# Reading an interface one mutation at a time: a minibinder against a Nudix hydrolase domain

The target is a bacterial Nudix hydrolase domain-containing protein.

Target sequence: MKSYIQTLREKIGTSLLLCPSVAAAILDSDGRILLQEKTSGEGWSLPAGAIEPGEMPAEALVREVMEETGYPVSIETILGVFGGKEFRHTYPNGDRVEYVVTLFRCRIIGCQTAITDGETKSLRYFSQAHMPPLGLPYPIALLFGDNSNGDRSSDAPSMPRR

Starting binder sequence: MDFKKAKRKLSKKEEKLIRAGVALLIVTLMTKDKKEKKRNLKLLVKTFSKNLDEEAFEVLLDFVEEKAKERGVDEKETKEFVEEARKLFKEAKQ

Structure prediction before any mutation:
């Protein structure tokens, strides 16, 4: 079964593709963030993925988190929208992508189900002090809720300019 | 989603759970492995039963049918899935 992205790649080759995407910031009770380790050796990332045709961003987020982590989540808020040159990636096969990512704060609402995504090697919670490198340049303080009660929160506008 | 068609006013908490629930049940409906589909459905319905009454759960199922149709899922398959979800919900409420 071909995904929408695979169908586009057949038509445009390795040319730069703008990819509407979603990502989840999920904290445990100790304030640590859930990351996934990829089987491909790409390191650690937020649960994230592409929006499919006909999906609202919130729907895509809940689906991606369930597929990649097995956790059912509900969305609390949008933390920001990111994109531009800093959110580009070139895969080893030459495929070029530029992500436009809506980042959501999410809360786990039930027991873990089976992980259906074969690309997830492991899941782990990390403290802000021990964050591994992520593949995309999210503002790390934002992931941990740094903008909640601050008197000078630079995150007041959620629109990305990063 | 238009919650105005519900027979009673739903709380904001109920609406949030129903939005997440539609996405969760669609992913489950589209799961190829029948054993995992059944297991995941049971776990999710248990979660919904703790937070929704029967009327709110029926609203959730109505939206699942609408979304499944938009996604091109076979109507017979969707109806069987929804009926299984309904059965599990009643069992979890007992």

All structures and effects described here were computed from models and their interface scores; none was measured in an experiment.

## Alanine 20 to leucine

Alanine 20 sits in the binder's first helix, where its small side chain rests against the target's Ser74. Would a larger, greasier leucine fill more space and hold on better?

The design is predicted to destabilize the complex by a wide margin, so the starting binder remains the current lead. The model no longer places leucine 20 reliably against the target, so there are no new contacts to read. One plausible reason is that a bulky, nonpolar side chain is a poor partner for a polar serine.

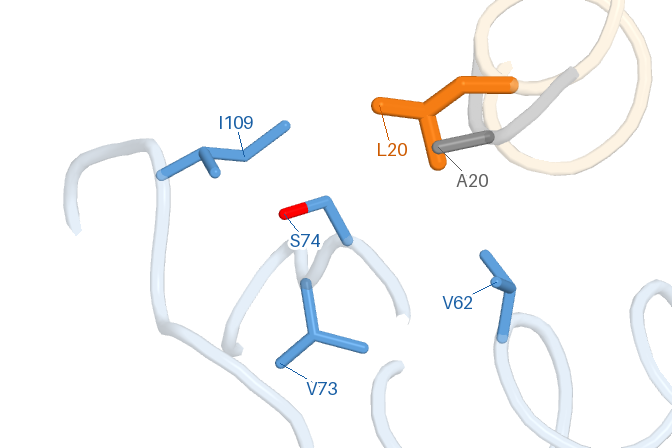
Alanine 20 to leucine, with the old side chain in gray, the new one in orange and the target's Val62, Val73, Ser74 and Ile109 in blue. Here and below, any dashes link polar atoms that lie close in one sampled model; a bond that most other predictions lack is treated as absent in the text.

## Glutamate 36 to lysine

Glutamate 36, in the binder's second helix, lies against the target's Ala114. What happens if its negative charge is swapped for a positive one on a long, flexible chain?

The modelled interaction gets much stronger, and lysine 36 is carried forward in the new current lead. Lysine keeps the contact with Ala114 and adds a hydrogen bond to the backbone of the target's Ile115, while the binder's Asn40 now touches Ala114 too. The added hydrogen bond probably accounts for part of the gain.

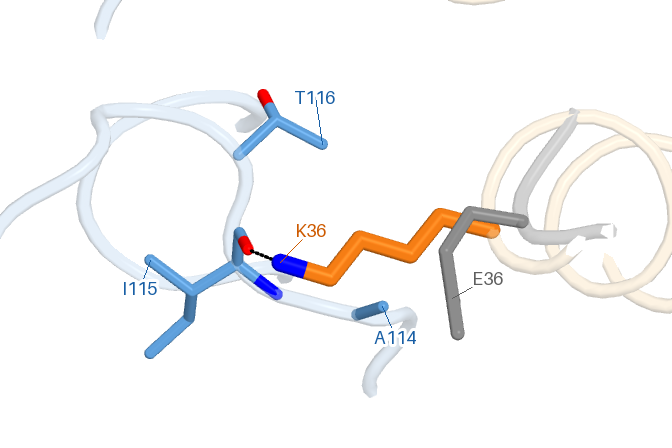
Glutamate 36 to lysine, shown with the target's Ala114, Ile115 and Thr116.

## Alanine 20 to arginine

Back to alanine 20, still touching the target's Ser74. If leucine was the wrong kind of large side chain, could arginine, which is long but polar and charged, do better?

This design too is predicted to destabilize the complex strongly, and the current lead stands. Arginine 20 has no dependable placement in the model, so its contacts cannot explain the loss. Its positive charge may be unwelcome near the binder's own Lys16, one helical turn away.

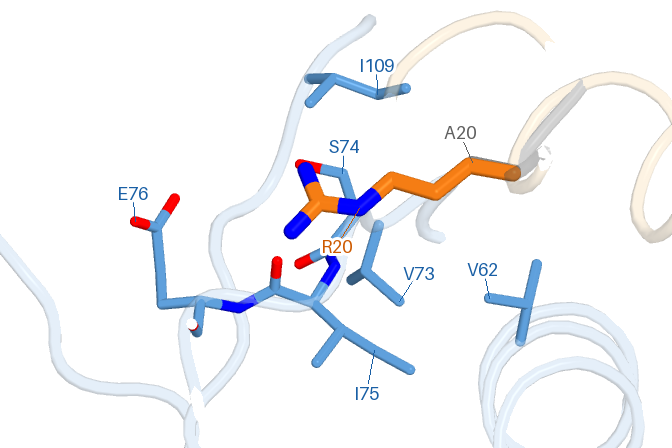
Alanine 20 to arginine, laid onto the earlier design's pose, with the target's Val62, Val73, Ser74, Ile75, Glu76 and Ile109.

## Asparagine 40 to leucine

Asparagine 40, in the second helix, touches the target's Met66, Thr113 and Ala114, and hydrogen-bonds to the backbone of Ala114. Leucine is similar in size but cannot form that bond. Does the extra greasiness make up for it?

It does not: the modelled interaction becomes far weaker, and asparagine stays. The new side chain has no trustworthy position at the interface. Losing the polar group that met the target's backbone is the likeliest cause.

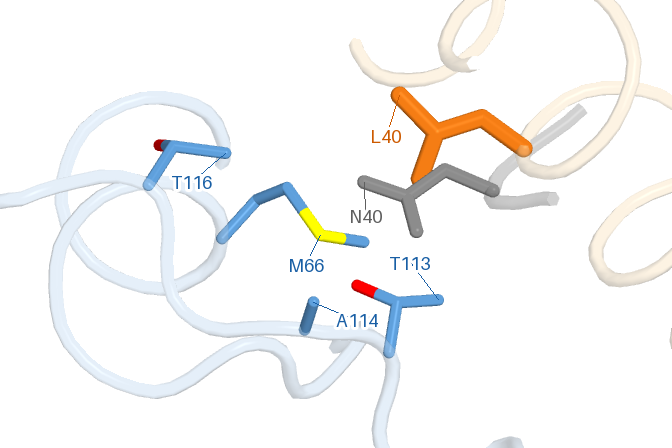
Asparagine 40 to leucine, shown with the target's Met66, Thr113, Ala114 and Thr116.

## Leucine 44 to asparagine

One turn further along the second helix, leucine 44 nestles against the target's Met66 and Pro72. Here the swap runs the other way, from nonpolar to polar. Can asparagine serve as well at this position?

The complex is predicted to be greatly destabilized, and leucine 44 is retained. Asparagine cannot be placed with confidence. Both target neighbors are nonpolar, so a polar side chain probably gives up favorable greasy contact without gaining a partner.

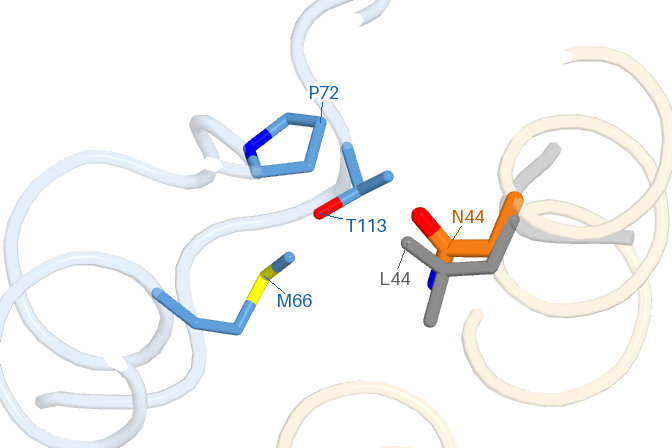
Leucine 44 to asparagine, shown with the target's Met66, Pro72 and Thr113.

## Asparagine 40 to tyrosine

Asparagine 40 still holds Met66, Thr113 and Ala114 on the target, along with its hydrogen bond to the backbone of Ala114. Tyrosine offers an aromatic ring and a hydroxyl group. Is that a fair exchange?

The modelled interaction weakens severely, and the lead is unchanged. Tyrosine 40 keeps only Met66. Around it, lysine 36 loses both its contact with Ala114 and its hydrogen bond to Ile115, and the binder's Ala23 lets go of Val62. Leucine 43 gains Pro72 and Cys111, but the binder's Lys16 now sits near the target's Arg107, a like charge. The ring is probably too big for this spot.

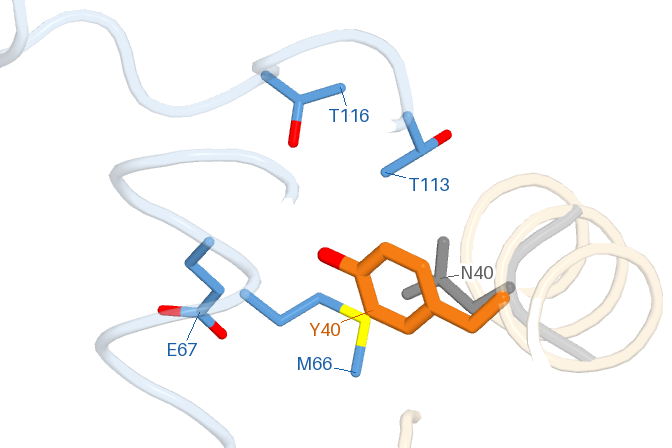
Asparagine 40 to tyrosine, with the old binder laid onto the new pose and the target's Met66, Glu67, Thr113 and Thr116.

## Lysine 36 to phenylalanine

Lysine 36 touches the target's Ala114 and hydrogen-bonds to the backbone of Ile115. Might a flat aromatic ring grip Ala114 more firmly?

The prediction is a large destabilization, so lysine keeps its place. Phenylalanine 36 finds no reliable position. It cannot make the hydrogen bond that lysine makes, which fits the loss.

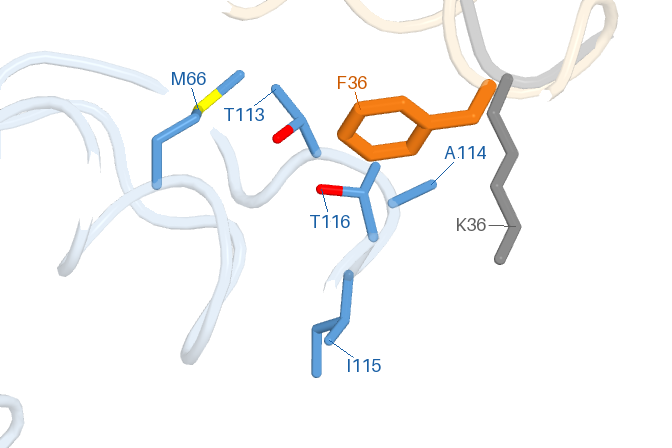
Lysine 36 to phenylalanine, laid onto the earlier design's pose, with the target's Met66, Thr113, Ala114, Ile115 and Thr116.

## Leucine 44 to threonine

Leucine 44 lies against the target's Met66 and Pro72. Threonine is smaller and partly polar, but still carries a methyl group. Is that enough?

The modelled interaction again gets much weaker, and leucine remains. Threonine 44 makes only faint contact with Met66 and Thr113, and Pro72 is lost. Elsewhere, lysine 36 reaches Thr116 and the binder's Phe48 reaches Ile109, yet these gains do not rescue the design. The shorter side chain most likely leaves the nonpolar surface poorly covered.

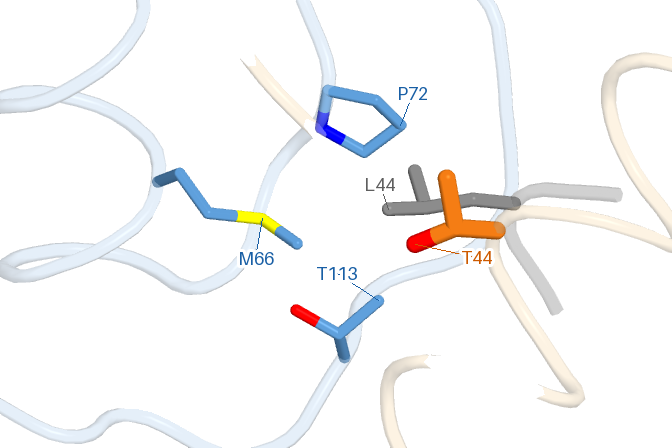
Leucine 44 to threonine, shown with the target's Met66, Pro72 and Thr113.

## Lysine 36 to glutamine

At position 36, lysine provides the touch on Ala114 and the hydrogen bond to the backbone of Ile115. Glutamine is polar and can hydrogen-bond as well, but it is shorter and uncharged. Can it stand in?

It is predicted to destabilize the complex heavily, and the lead holds. Glutamine still touches Ala114, but the bond to Ile115 is gone, and asparagine 40 loses Met66. Its shorter reach may be the problem.

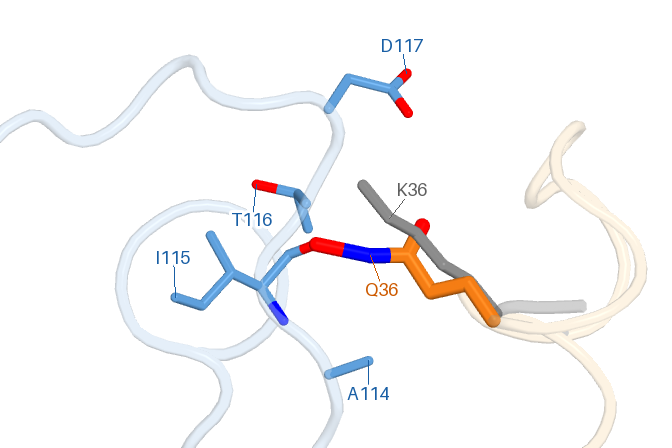
Lysine 36 to glutamine, shown with the target's Ala114, Ile115, Thr116 and Asp117.

## Alanine 20 to glutamate

Alanine 20 still makes its single contact, with the target's Ser74. Leucine and arginine have both been tried here. What would a negatively charged side chain do?

This design is predicted to stabilize the complex, a plain gain though not as large as the one from lysine 36. Glutamate 20 joins lysine 36 in the new current lead. It touches Val62 and Ser74, and hydrogen-bonds to Ser74 and to the backbone of Ile75. The binder's Lys16 also gains a hydrogen bond to Ser74, and Val27 gains Met66 and Glu67, though asparagine 40 loses Met66. The new hydrogen bonds are a reasonable explanation.

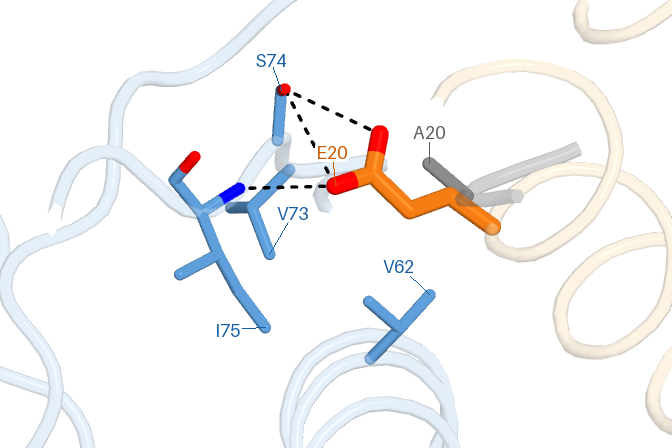
Alanine 20 to glutamate, shown with the target's Val62, Val73, Ser74 and Ile75.

## Lysine 36 to leucine

Lysine 36 keeps its contact with Ala114 and its hydrogen bond to the backbone of Ile115 in the new lead. Leucine could preserve the first but not the second. Which matters more?

The modelled interaction is much weaker with leucine, so lysine stays. Leucine does keep Ala114, and only the hydrogen bond disappears. That suggests the contact with Ala114 is not sufficient on its own.

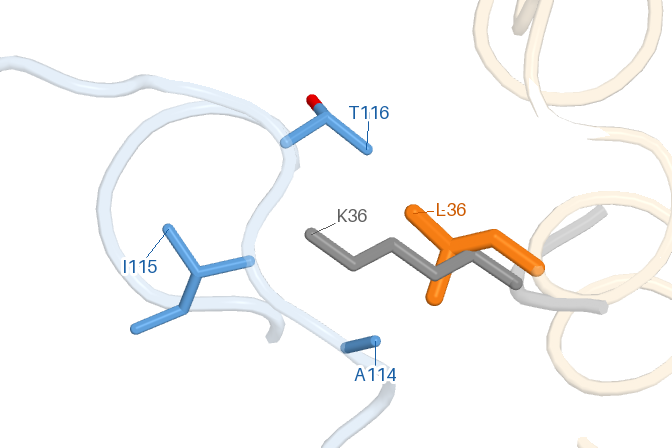
Lysine 36 to leucine, shown with the target's Ala114, Ile115 and Thr116.

## Glutamate 20 to threonine

Glutamate 20 touches the target's Val62 and Ser74, with hydrogen bonds to Ser74 and the backbone of Ile75. Threonine is also able to hydrogen-bond, but it is short and neutral. Does it reach?

The complex is predicted to be plainly less stable, and glutamate is kept. Threonine 20 touches only Val62. Lysine 16 loses its hydrogen bond to Ser74, and the binder's Thr47 loses Ile109. The small side chain is probably too short to replace glutamate's bonds.

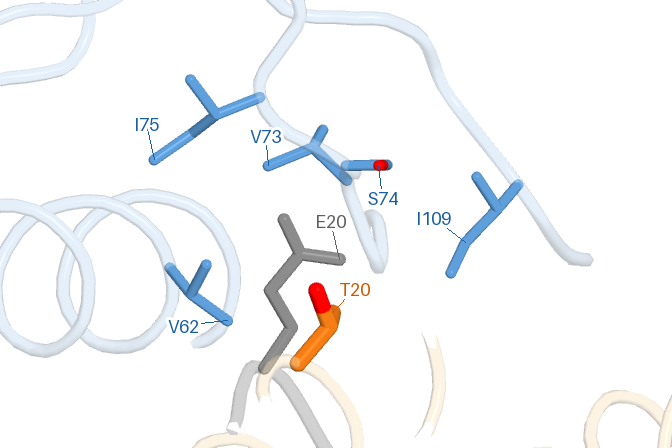
Glutamate 20 to threonine, shown with the target's Val62, Val73, Ser74, Ile75 and Ile109.

## Arginine 71 to glycine

In the binder's third helix, arginine 71 forms a salt bridge with the target's Glu52. Glycine has no side chain at all. How much does the complex depend on this one charged pair?

A great deal, according to the model: the interaction becomes far weaker, and arginine remains. Glycine 71 has no lasting contact with the target. Loss of the opposite-charge pairing is the simplest explanation.

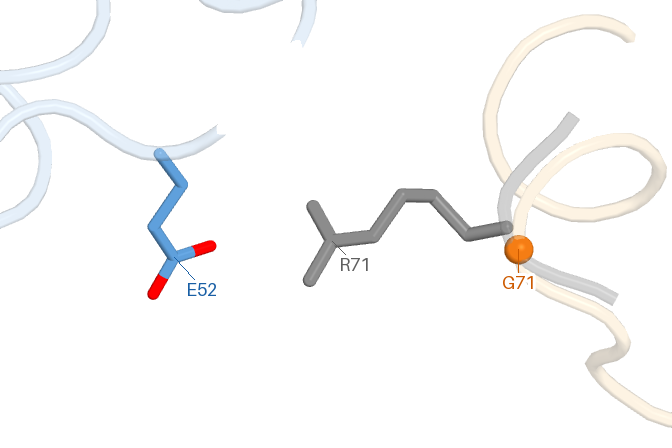
Arginine 71 to glycine, shown with the target's Glu52.

## Leucine 44 to tyrosine

In the current lead, leucine 44 touches Thr113 as well as Met66 and Pro72 on the target. Asparagine and threonine gave up greasy surface. Would a large aromatic side chain supply it?

The design is predicted to destabilize the complex strongly, leaving leucine in place. Tyrosine 44 cannot be positioned with confidence. It is bulkier than leucine and carries a polar hydroxyl, either of which may suit this site badly.

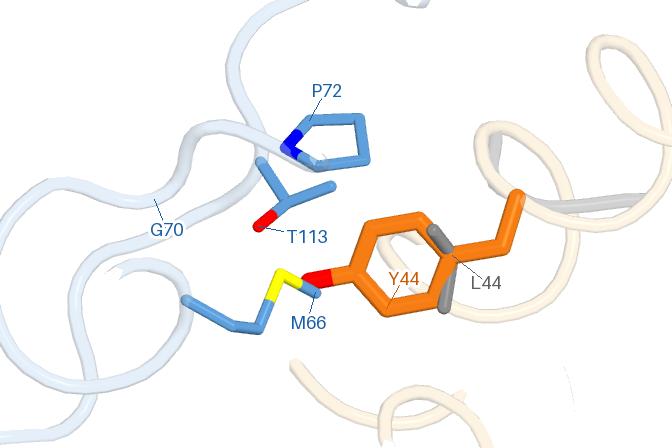
Leucine 44 to tyrosine, laid onto the earlier design's pose, with the target's Met66, Gly70, Pro72 and Thr113.

## Alanine 23 to lysine

Alanine 23, in the first helix, rests against the target's Val62. Lysine helped at position 36. Does it help here?

No: a large loss of stability is predicted, and alanine stays. The model gives lysine 23 no dependable position. A long, charged side chain probably fits poorly where a small one met a nonpolar valine.

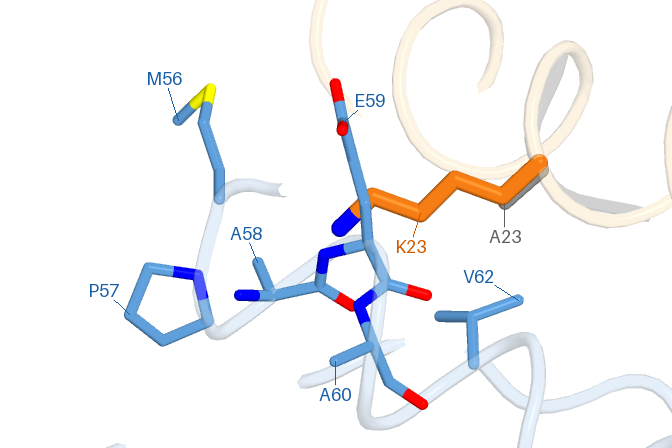
Alanine 23 to lysine, laid onto the earlier design's pose, with the target's Met56, Pro57, Ala58, Glu59, Ala60 and Val62.

## Leucine 24 to arginine

Next door, leucine 24 touches three nonpolar target residues: Val62, Met66 and Pro72. Can arginine's long chain cover them while carrying a charge at its tip?

The modelled interaction weakens drastically, and leucine is retained. Arginine 24 settles into no reliable position. Placing a charge among nonpolar neighbors is the likely cost.

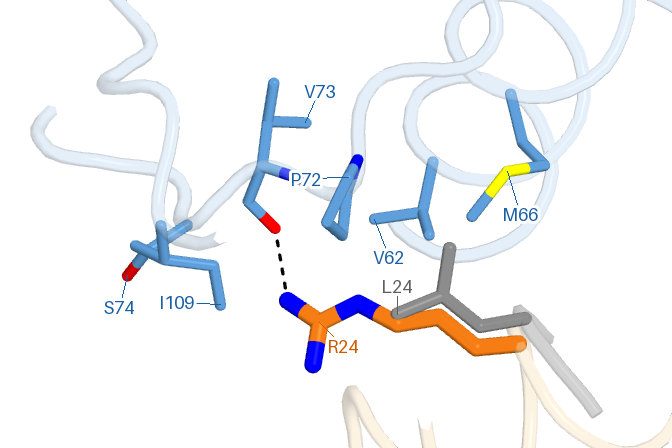
Leucine 24 to arginine, shown with the target's Val62, Met66, Pro72, Val73, Ser74 and Ile109.

## Glutamate 20 to tyrosine

Glutamate 20 has its contacts with Val62 and Ser74 and its hydrogen bonds to Ser74 and the backbone of Ile75. Tyrosine can offer more surface and a hydroxyl group. Is broad contact a good substitute?

The design is predicted to be plainly less stable, so glutamate holds the position. Tyrosine touches Val62, Ser74 and Ile75, but glutamate's hydrogen bonds vanish, as does lysine 16's bond to Ser74. Lysine 36 gains Thr116 and asparagine 40 gains Met66, while Val27 loses Glu67 and Thr47 loses Ile109. More touching surface does not seem to repay the lost polar bonds.

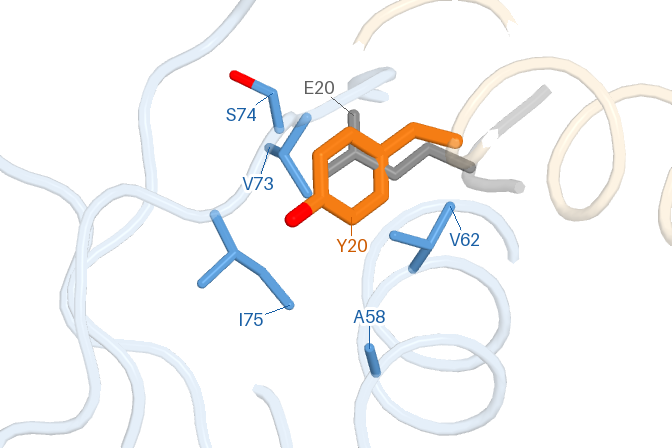
Glutamate 20 to tyrosine, shown with the target's Ala58, Val62, Val73, Ser74 and Ile75.

## The best design and what this target wants

The overall best design carries two mutations, glutamate 36 to lysine and alanine 20 to glutamate, and its complex is predicted to be far more stable than the starting one.

Final binder sequence: MDFKKAKRKLSKKEEKLIREGVALLIVTLMTKDKKKKKRNLKLLVKTFSKNLDEEAFEVLLDFVEEKAKERGVDEKETKEFVEEARKLFKEAKQ

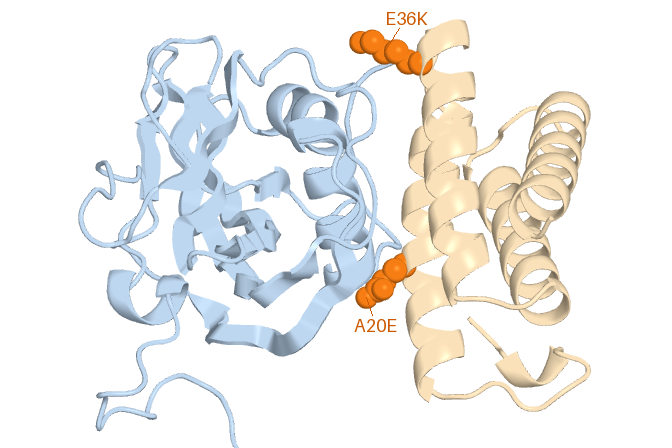
The whole final complex, with the target in pale blue, the binder in pale orange and the side chains that differ from the start as orange spheres.

The predictions favor a binder that matches its chemistry to each patch of this target. Against Met66 and Pro72, they favor leucine at positions 24 and 44; every polar, charged or aromatic replacement tried there lost heavily. Beside Val62, small alanine 23 is favored over lysine, the only alternative tried.

Where the target exposes backbone, polar side chains of the right length do best. Lysine 36 reaches Ile115, asparagine 40 reaches Ala114, and glutamate 20 reaches Ile75 as well as the side chain of Ser74. Nonpolar or aromatic replacements at these positions are best avoided, and a polar group alone is not enough: glutamine at 36, and threonine and arginine at 20, all fell short. Why arginine failed so badly remains uncertain, since its position was never modelled reliably.

At the edge, arginine 71 pairs with Glu52 and is worth keeping. Lysine 67 forms a similar salt bridge with Glu59, but it was never mutated, so its importance is only suggested by the model.